Mutating a minibinder against a Paenibacillus DUF4145 protein

The target was a DUF4145 domain-containing protein from Paenibacillus, or possibly one domain of it.

Target sequence: MSKFYLVEFMENSDDYYEGILYISPGSNRRKPIKGIESYPEFNKGLVRAYNSTINVFNLGEWTATSILCRRLLEGITKSILPETEQYRPLARQLEILPNKVDLDKPILTLAHAIRIGGNLGAHFDLEKEPNYETSKYMVDLLEYLIEYLFILPHRIKELNEHIENLKNEKIDSNP

Starting minibinder sequence: ESAFDRLRRDRKKTAKELIKMLAVIIKYFEENGLFESEEEKEELKKELKEAAEEYGVKLDVDIN

Predicted starting complex, target first:
Amino acid sequence: MSKFYLVEFMENSDDYYEGILYISPGSNRRKPIKGIESYPEFNKGLVRAYNSTINVFNLGEWTATSILCRRLLEGITKSILPETEQYRPLARQLEILPNKVDLDKPILTLAHAIRIGGNLGAHFDLEKEPNYETSKYMVDLLEYLIEYLFILPHRIKELNEHIENLKNEKIDSNP
Amino acid sequence: ESAFDRLRRDRKKTAKELIKMLAVIIKYFEENGLFESEEEKEELKKELKEAAEEYGVKLDVDIN
Repeated sequence: MSKFYLVEFMENSDDYYEGILYISPGSNRRKPIKGIESYPEFNKGLVRAYNSTINVFNLGEWTATSILCRRLLEGITKSILPETEQYRPLARQLEILPNKVDLDKPILTLAHAIRIGGNLGAHFDLEKEPNYETSKYMVDLLEYLIEYLFILPHRIKELNEHIENLKNEKIDSNP
Repeated sequence: ESAFDRLRRDRKKTAKELIKMLAVIIKYFEENGLFESEEEKEELKKELKEAAEEYGVKLDVDIN
């Protein structure tokens, strides 16, 4: 499996022109969260947006990654908030979010960091373009938010249901 | 100790690591001029400082 290579003689070759071939090493560099599609509150639209974000990051498209991270944050926030709140700017939606979910303070700060980092990706500015490190942090923060908002609560819900099933079996067996 | 108590404890441990990572990221944003608003920058720093104090995390970033 090739990573990439350069063909130096193509600059003065009469035969054939070859450019730089980038075979992204990221085809296996960053893997999506395993089983993300099995969490019902993380709907199919969010799964597609999340997978696209990972794919674009693995292509080394740092600006696009930052934009996609913010757009996924918007999608996540809208999936939780009532429709009456969805017209508000994202910053206001994030301040409302603790009324609907149990948020530790660092998680709200995390969400604002994604929002702010994505703003730069939305504007053309040669001096302020995202790079690998910014994009990696953005995706790391986004994945942590997904774990916190969708995965952990679902696991707790499954545990509660299992416990209740055990209690109901015991109650049913008593006279 | 319930399974819920273990999950909550794991969240708190992870929150300390998250606070450290956020401090690095916010410093990086500041050093590279990535904040669009001074008000939002100072608000985010304030929230991070409050979270760090609450969780007993020592920050490397500039704190107001």

All structures and binding outcomes here were predicted by computation, and none was measured.

Trial 1 made Arg11→His, Tyr28→Phe and Glu36→Val in the binder, with no clear consequence for predicted complex formation. Positions 11 and 28 lay in the first helix and position 36 in the following loop. Neither design could be placed reliably on the target, so the start remained the running best.

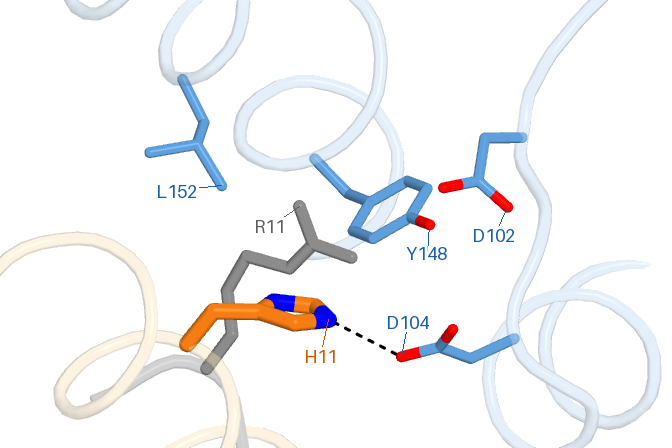
Arg11→His with target Asp102, Asp104, Tyr148 and Leu152, showing the old side chain in gray, the new in orange and target residues in blue. These views use one predicted model apiece and draw its polar contacts as dashes; the text goes by what most predictions agree on, which may be fewer bonds.

After Leu7→Phe and Met21→Val in trial 2, predicted affinity held. Both exchanged one hydrophobic side chain for another in the first helix. The binding mode stayed uncertain, and neither was kept.

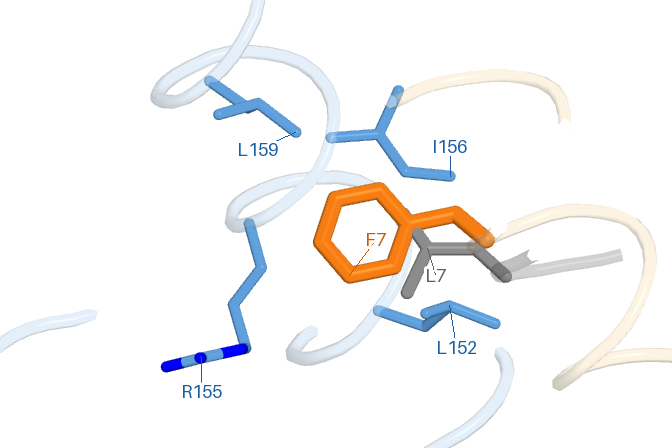
Leu7→Phe with target Leu152, Arg155, Ile156 and Leu159.

Under Arg8→Asn and Arg11→Glu in trial 3, modelled binding was essentially unaffected. The first helix lost positive charge, but neither new residue touched the target consistently, and the pair was dropped.

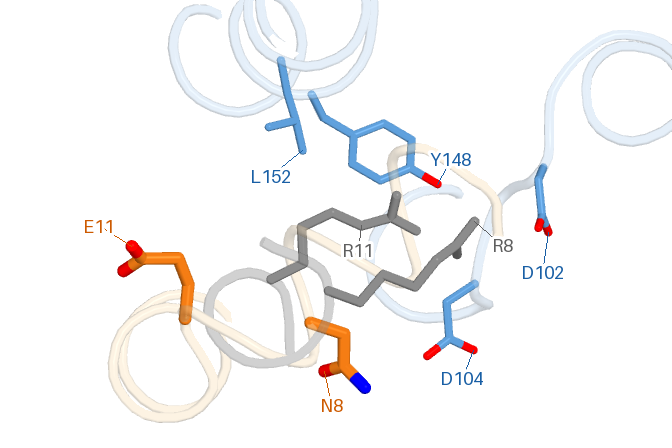
Arg11→Glu and Arg8→Asn with target Asp102, Asp104, Tyr148 and Leu152.

Trial 4, Thr14→Ala with Glu36→Lys, gave no real change in expected binding. Trimming a first-helix side chain and reversing a loop charge left the binder's placement unresolved, and the running best stood.

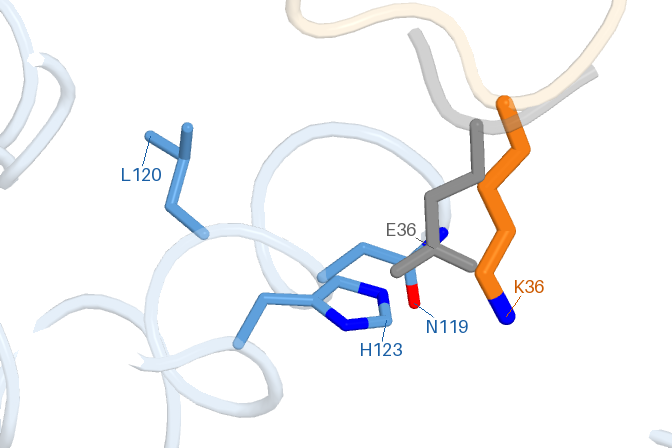
Glu36→Lys with target Asn119, Leu120 and His123.

Trial 5 made Met21→Lys, and the consequence for predicted complex formation was a large gain. The binder now took a defined position, with Lys21 of its first helix lying against target Tyr137 and forming a salt bridge with target Asp140. That pairing probably helped fix the helix in place, outweighing any repulsion from target Lys136 nearby. This variant became the running best.

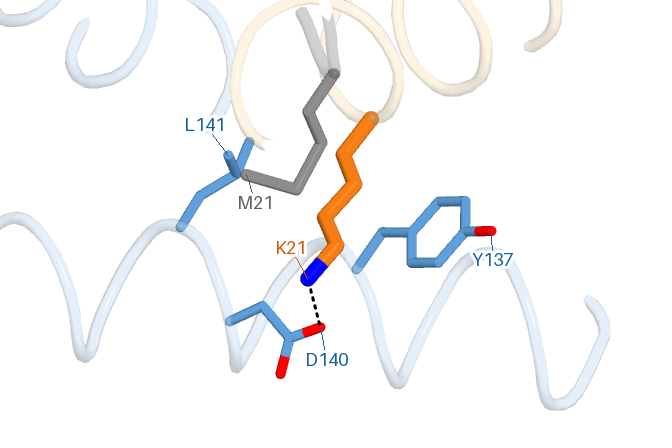
Met21→Lys with target Tyr137, Asp140 and Leu141.

As a result of Glu47→Met in trial 6, predicted affinity decreased. In the binder's second helix, glutamate had hydrogen-bonded to target Thr109, whereas methionine rested against target Leu108, Thr109 and His112. Contacts appeared elsewhere, but binder Lys21, Ile25 and Phe29 parted from target Tyr137, Met138 and Ile116, respectively. In this background the new packing apparently did not repay those losses, and the mutation was set aside.

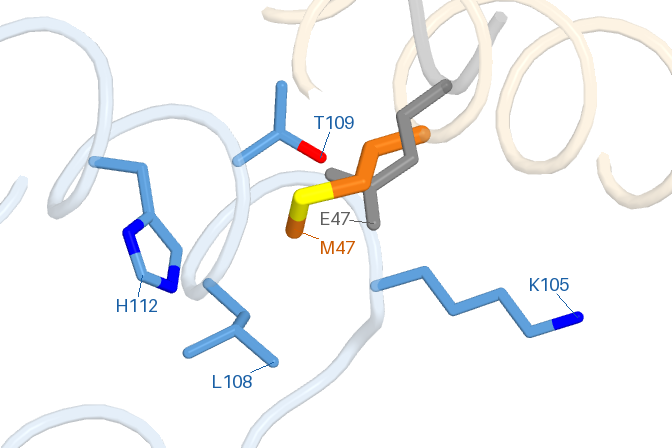
Glu47→Met with target Lys105, Leu108, Thr109 and His112.

Under Ile25→Trp in trial 7, modelled binding was far worse. The first-helix isoleucine had fitted among target Tyr137, Met138 and Leu141. Tryptophan gave up Met138 and reached target Ala113 and Ile116, while binder Lys21 lost its packing against target Tyr137 and Asp140. The large ring probably pushed the helix out of its earlier fit, and Ile25 stayed.

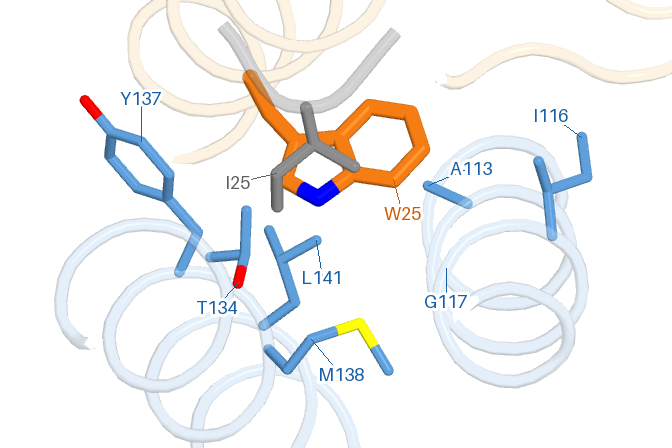
Ile25→Trp with target Ala113, Ile116, Tyr137, Met138 and Leu141.

Trial 8 combined Val24→Gly, Glu36→Gln and Glu40→Asp, giving a far worse predicted binder that could no longer be docked reliably. Val24 had leaned on target Tyr137, and Glu36 had grazed target Arg115 and Asn119. Glu40, in the second helix, had formed a salt bridge with Arg115 and touched target Ile116. Glycine can destabilize a helix and aspartate has less reach than glutamate, but no single cause was isolated. All were discarded.

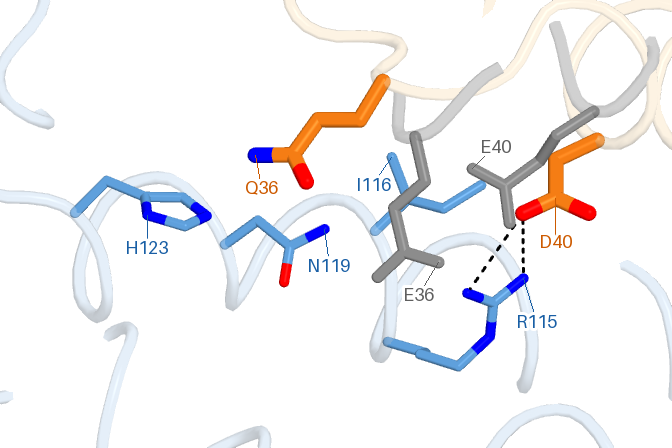
Glu40→Asp and Glu36→Gln with target Arg115, Ile116, Asn119 and His123.

Trial 9 made Leu18→Trp, Tyr28→Phe and Glu47→Gln, and predicted complex formation suffered a large loss. At first-helix position 18, tryptophan kept leucine's contacts with target Leu110, Leu141 and Tyr144 and added Ile107 and Asp140, while binder Lys21 stopped packing against Asp140. Phe28 stayed on target Pro130 and Thr134 but traded Leu120 for Glu129 and Asn131, and Gln47 preserved the hydrogen bond to target Thr109. Crowding by tryptophan was a plausible but unproven cause, and the running best was unchanged.

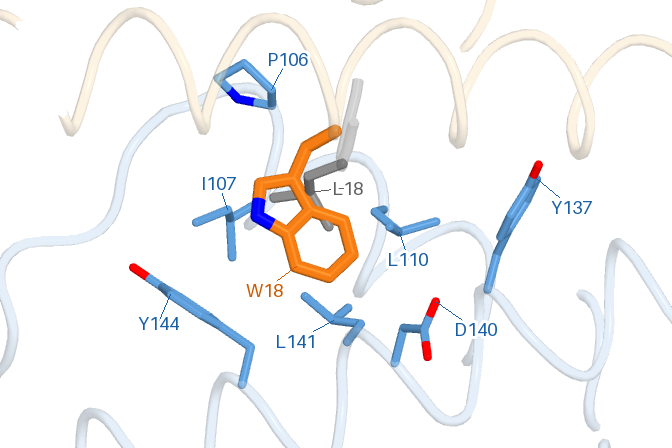
Leu18→Trp with target Ile107, Leu110, Asp140, Leu141 and Tyr144.

As a result of Leu44→Ala in trial 10, computed affinity fell. The second-helix leucine had lain against target His112, whereas alanine only brushed target Thr109. Binder Ala51 and Tyr55 gained contacts, but these seemingly could not replace the lost nonpolar bulk, and Leu44 was retained.

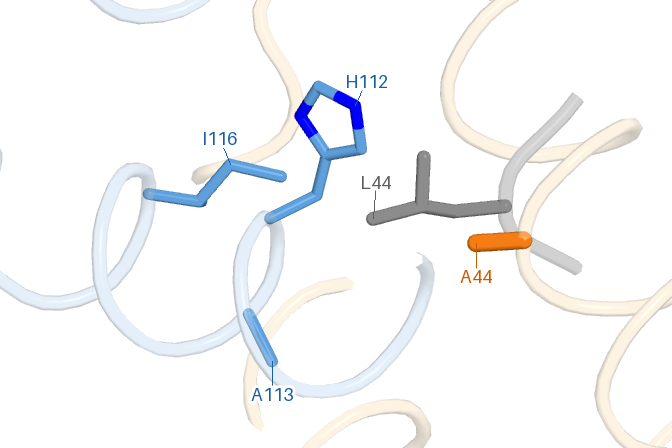
Leu44→Ala with target His112, Ala113 and Ile116.

Under Leu34→Val in trial 11, predicted binding was better. This loop residue kept its backbone hydrogen bond to target Asn119 and its contact with target Leu120, while its packing shifted from Asn119 to target Ile116. Binder Glu36 and Ala51 settled against target Asn119 and Pro106, respectively, although binder Leu44 left target His112. The shorter, branched side chain may have seated the loop better on this hydrophobic patch. The variant became the running best.

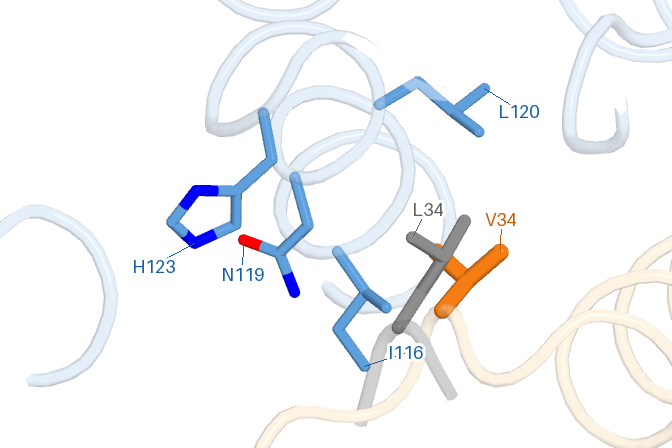
Leu34→Val with target Ile116, Asn119, Leu120 and His123.

Trial 12 brought Ala15→Asn, Glu43→Lys and Glu47→Met together and yielded a better predicted binder, so all were carried forward. In the first helix, Ala15 had scarcely reached target Tyr144, whereas asparagine hydrogen-bonded to target Asp104 and touched target Pro106. In the second, Glu43 had lacked a regular partner, whereas lysine formed a salt bridge with target Glu95. Binder Glu54 also paired with target Lys105, though binder Lys21 lost some packing.

Met47 again covered target Leu108, Thr109 and His112, as it had when it lowered predicted affinity in trial 6. This time the glutamate it replaced had merely touched Thr109, with no hydrogen bond to lose. Methionine may therefore have cost less here, or its companions may have compensated for it.

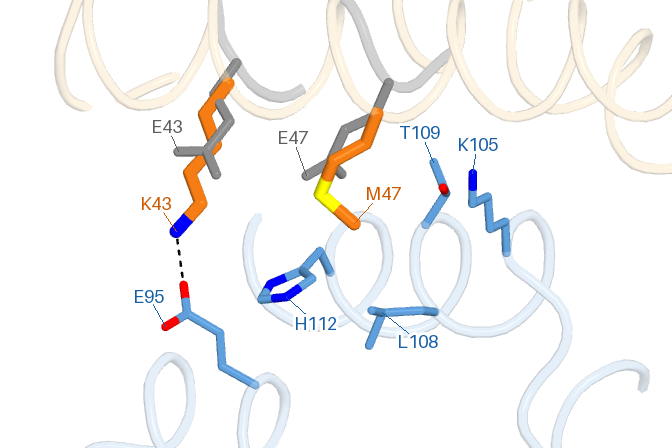
Glu47→Met and Glu43→Lys with target Glu95, Lys105, Leu108, Thr109 and His112.

Trial 13 made Arg6→Lys and Leu18→Glu, and the consequence for modelled complex formation was a gain. Position 6, early in the first helix, had no lasting target contact either way. Leu18 had by now been touching target Pro106, Leu110 and Tyr144, whereas glutamate lay along target Leu141 and Tyr144. Binder Asn15 gained a hydrogen bond to Tyr144 and binder Lys21 recovered target Tyr137, while binder Arg11 lost a hydrogen bond to target Tyr148 and contact with target Leu152. The mutated residues' own contacts did not explain the gain, which may have come from a shift of the helix. Both mutations entered the running best.

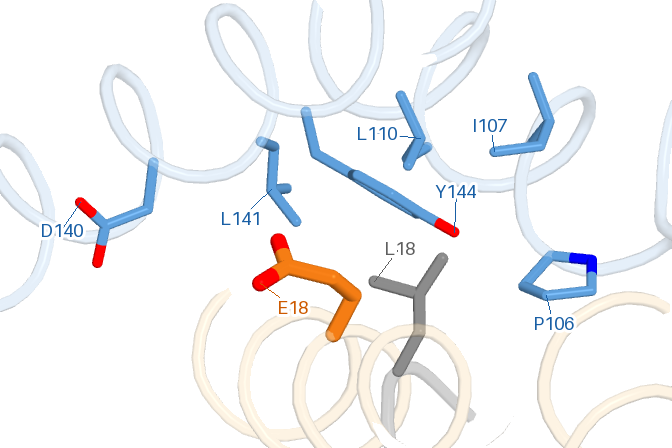
Leu18→Glu with target Pro106, Leu110, Leu141 and Tyr144.

As a result of Leu22→Lys and Phe35→Met in trial 14, expected affinity dropped steeply, and the binder's position became uncertain. Leu22, in the first helix, had nestled among target Thr109, Leu110 and Leu141, and Phe35, in the loop, had covered target Ile116. Placing a charge in the largely nonpolar site at position 22 was a likely cause, although losing the aromatic ring could have contributed. Neither was kept.

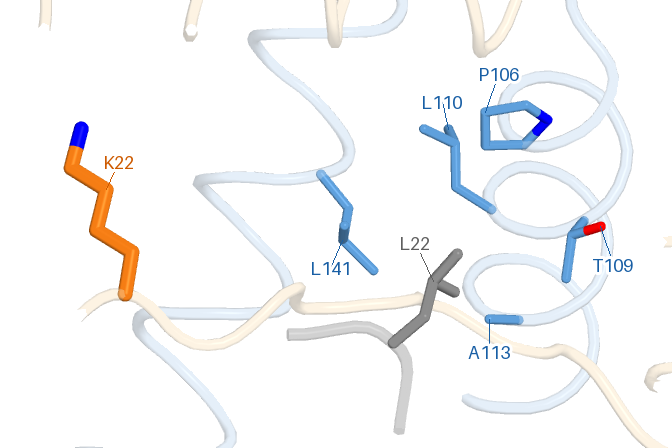
Leu22→Lys, overlaid on the earlier design's pose, with target Thr109, Leu110, Ala113 and Leu141.

Under Thr14→Trp and Tyr28→Phe in trial 15, predicted binding was worse. Tryptophan kept threonine's contact with target Tyr144 and added target Glu147. Phenylalanine still met target Leu120, Pro130 and Thr134, but lacked the hydroxyl that had hydrogen-bonded to the backbone of target Glu129. Binder Leu7 and Asn15 also lost packing against target Ile156 and Tyr144, respectively. Either the added bulk or the missing hydroxyl could have been responsible, and the running best stood.

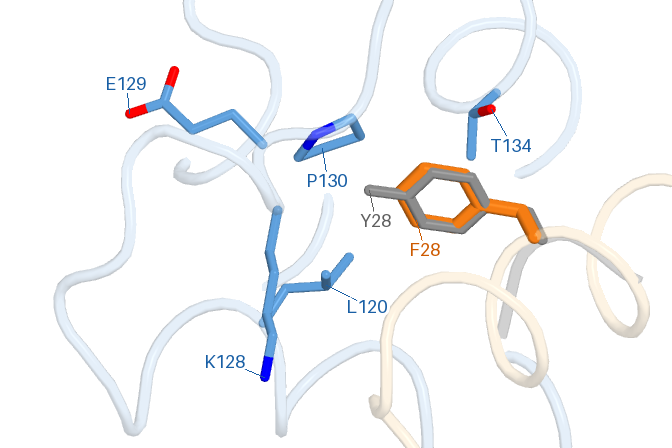
Tyr28→Phe with target Leu120, Glu129, Pro130 and Thr134.

Trial 16, Asn32→Glu, produced no appreciable change in computed binding and was not adopted. At the end of the first helix, asparagine had only skimmed target Lys128, and glutamate came just as lightly against target Glu127 and Lys128. The position seemed too peripheral for the charge to matter.

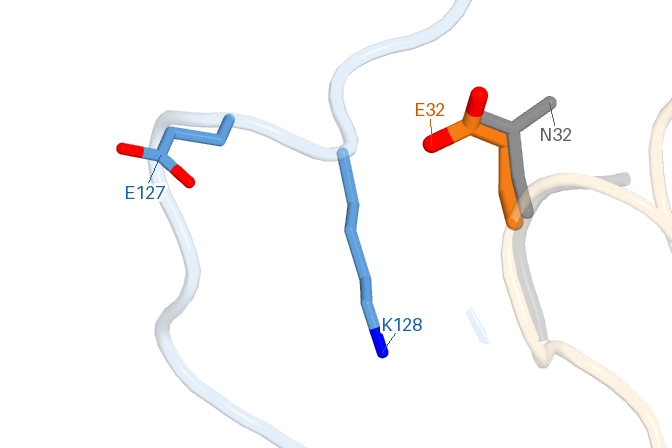
Asn32→Glu with target Glu127 and Lys128.

Trial 17 made Arg11→Lys, and the result for predicted complex formation was a loss. Lysine kept the salt bridge to target Asp104 and the contact with target Tyr148, but traded packing against Asp104 for target Leu152. Binder Glu50 gained a salt bridge with target Lys105, yet binder Leu7 left target Leu152 and Ile156, and binder Tyr28 lost its hydrogen bond. Arginine's broad, flat end may have positioned the helix better, a role that would not have shown in trials 1 and 3, before the running best had a settled placement. Arg11 stayed.

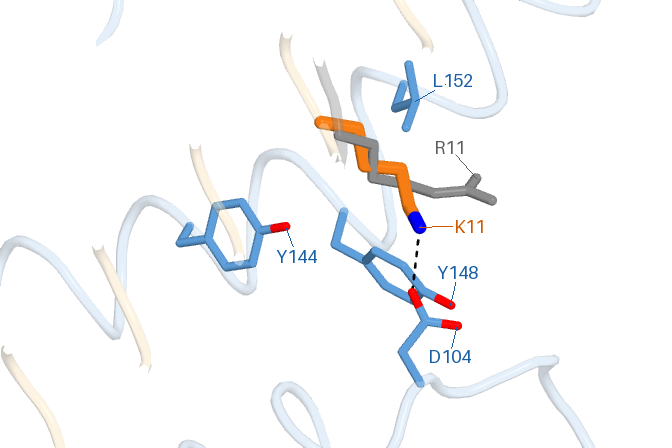
Arg11→Lys with target Asp104, Tyr144, Tyr148 and Leu152.

The best design overall came from trial 13 and carried Arg6→Lys, Ala15→Asn, Leu18→Glu, Met21→Lys, Leu34→Val, Glu43→Lys and Glu47→Met. Its interface was modelled with confidence, and its predicted binding was far better than that of the start.

Final sequence: ESAFDKLRRDRKKTNKEEIKKLAVIIKYFEENGVFESEEEKEKLKKMLKEAAEEYGVKLDVDIN

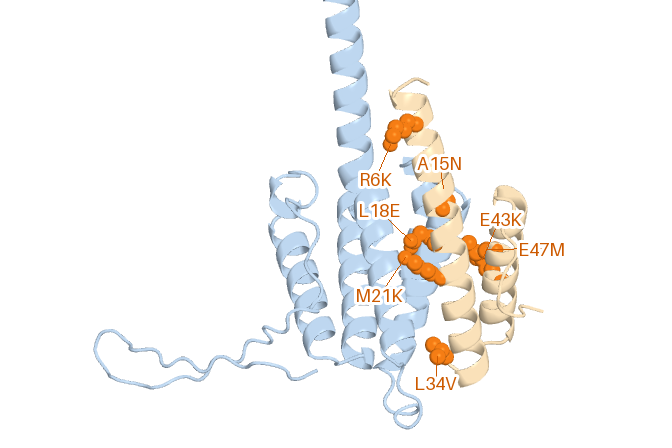
The whole final complex, with the target in pale blue, the binder in pale orange and side chains that differ from the start as orange spheres.

Against this target, the predictions favored a closely fitted hydrophobic center. Binder Leu22 and Ile25 supplied medium-sized aliphatic side chains for the surface around target Leu110, Met138 and Leu141. Binder Tyr28, Phe29, Val34 and Phe35 covered the patch around target Ile116 and Leu120, with valine preferred to leucine at position 34. Further out, leucine was preferred to alanine at binder position 44, and binder Phe4 and Leu7 extended the packing along target Leu152 to Ile163.

Around that center, the predictions favored matched polar partners. The clearest was binder Lys21 opposite target Asp140, followed by binder Arg11 opposite target Asp104. Binder Asn15 added hydrogen bonds to target Asp104 and Tyr144, and binder Glu40, Lys43 and Glu54 paired with target Arg115, Glu95 and Lys105, respectively, although none of these was tested alone.

The predictions argued directly against tryptophan at binder position 25, alanine at 44 and lysine at 11, and accepted methionine at 47 only in a changed background alongside other mutations. Less certainly, because the mutations came in groups, they disfavored tryptophan at 14 or 18, lysine at 22, glycine at 24, a shorter acid at 40 and removal of the Tyr28 hydroxyl.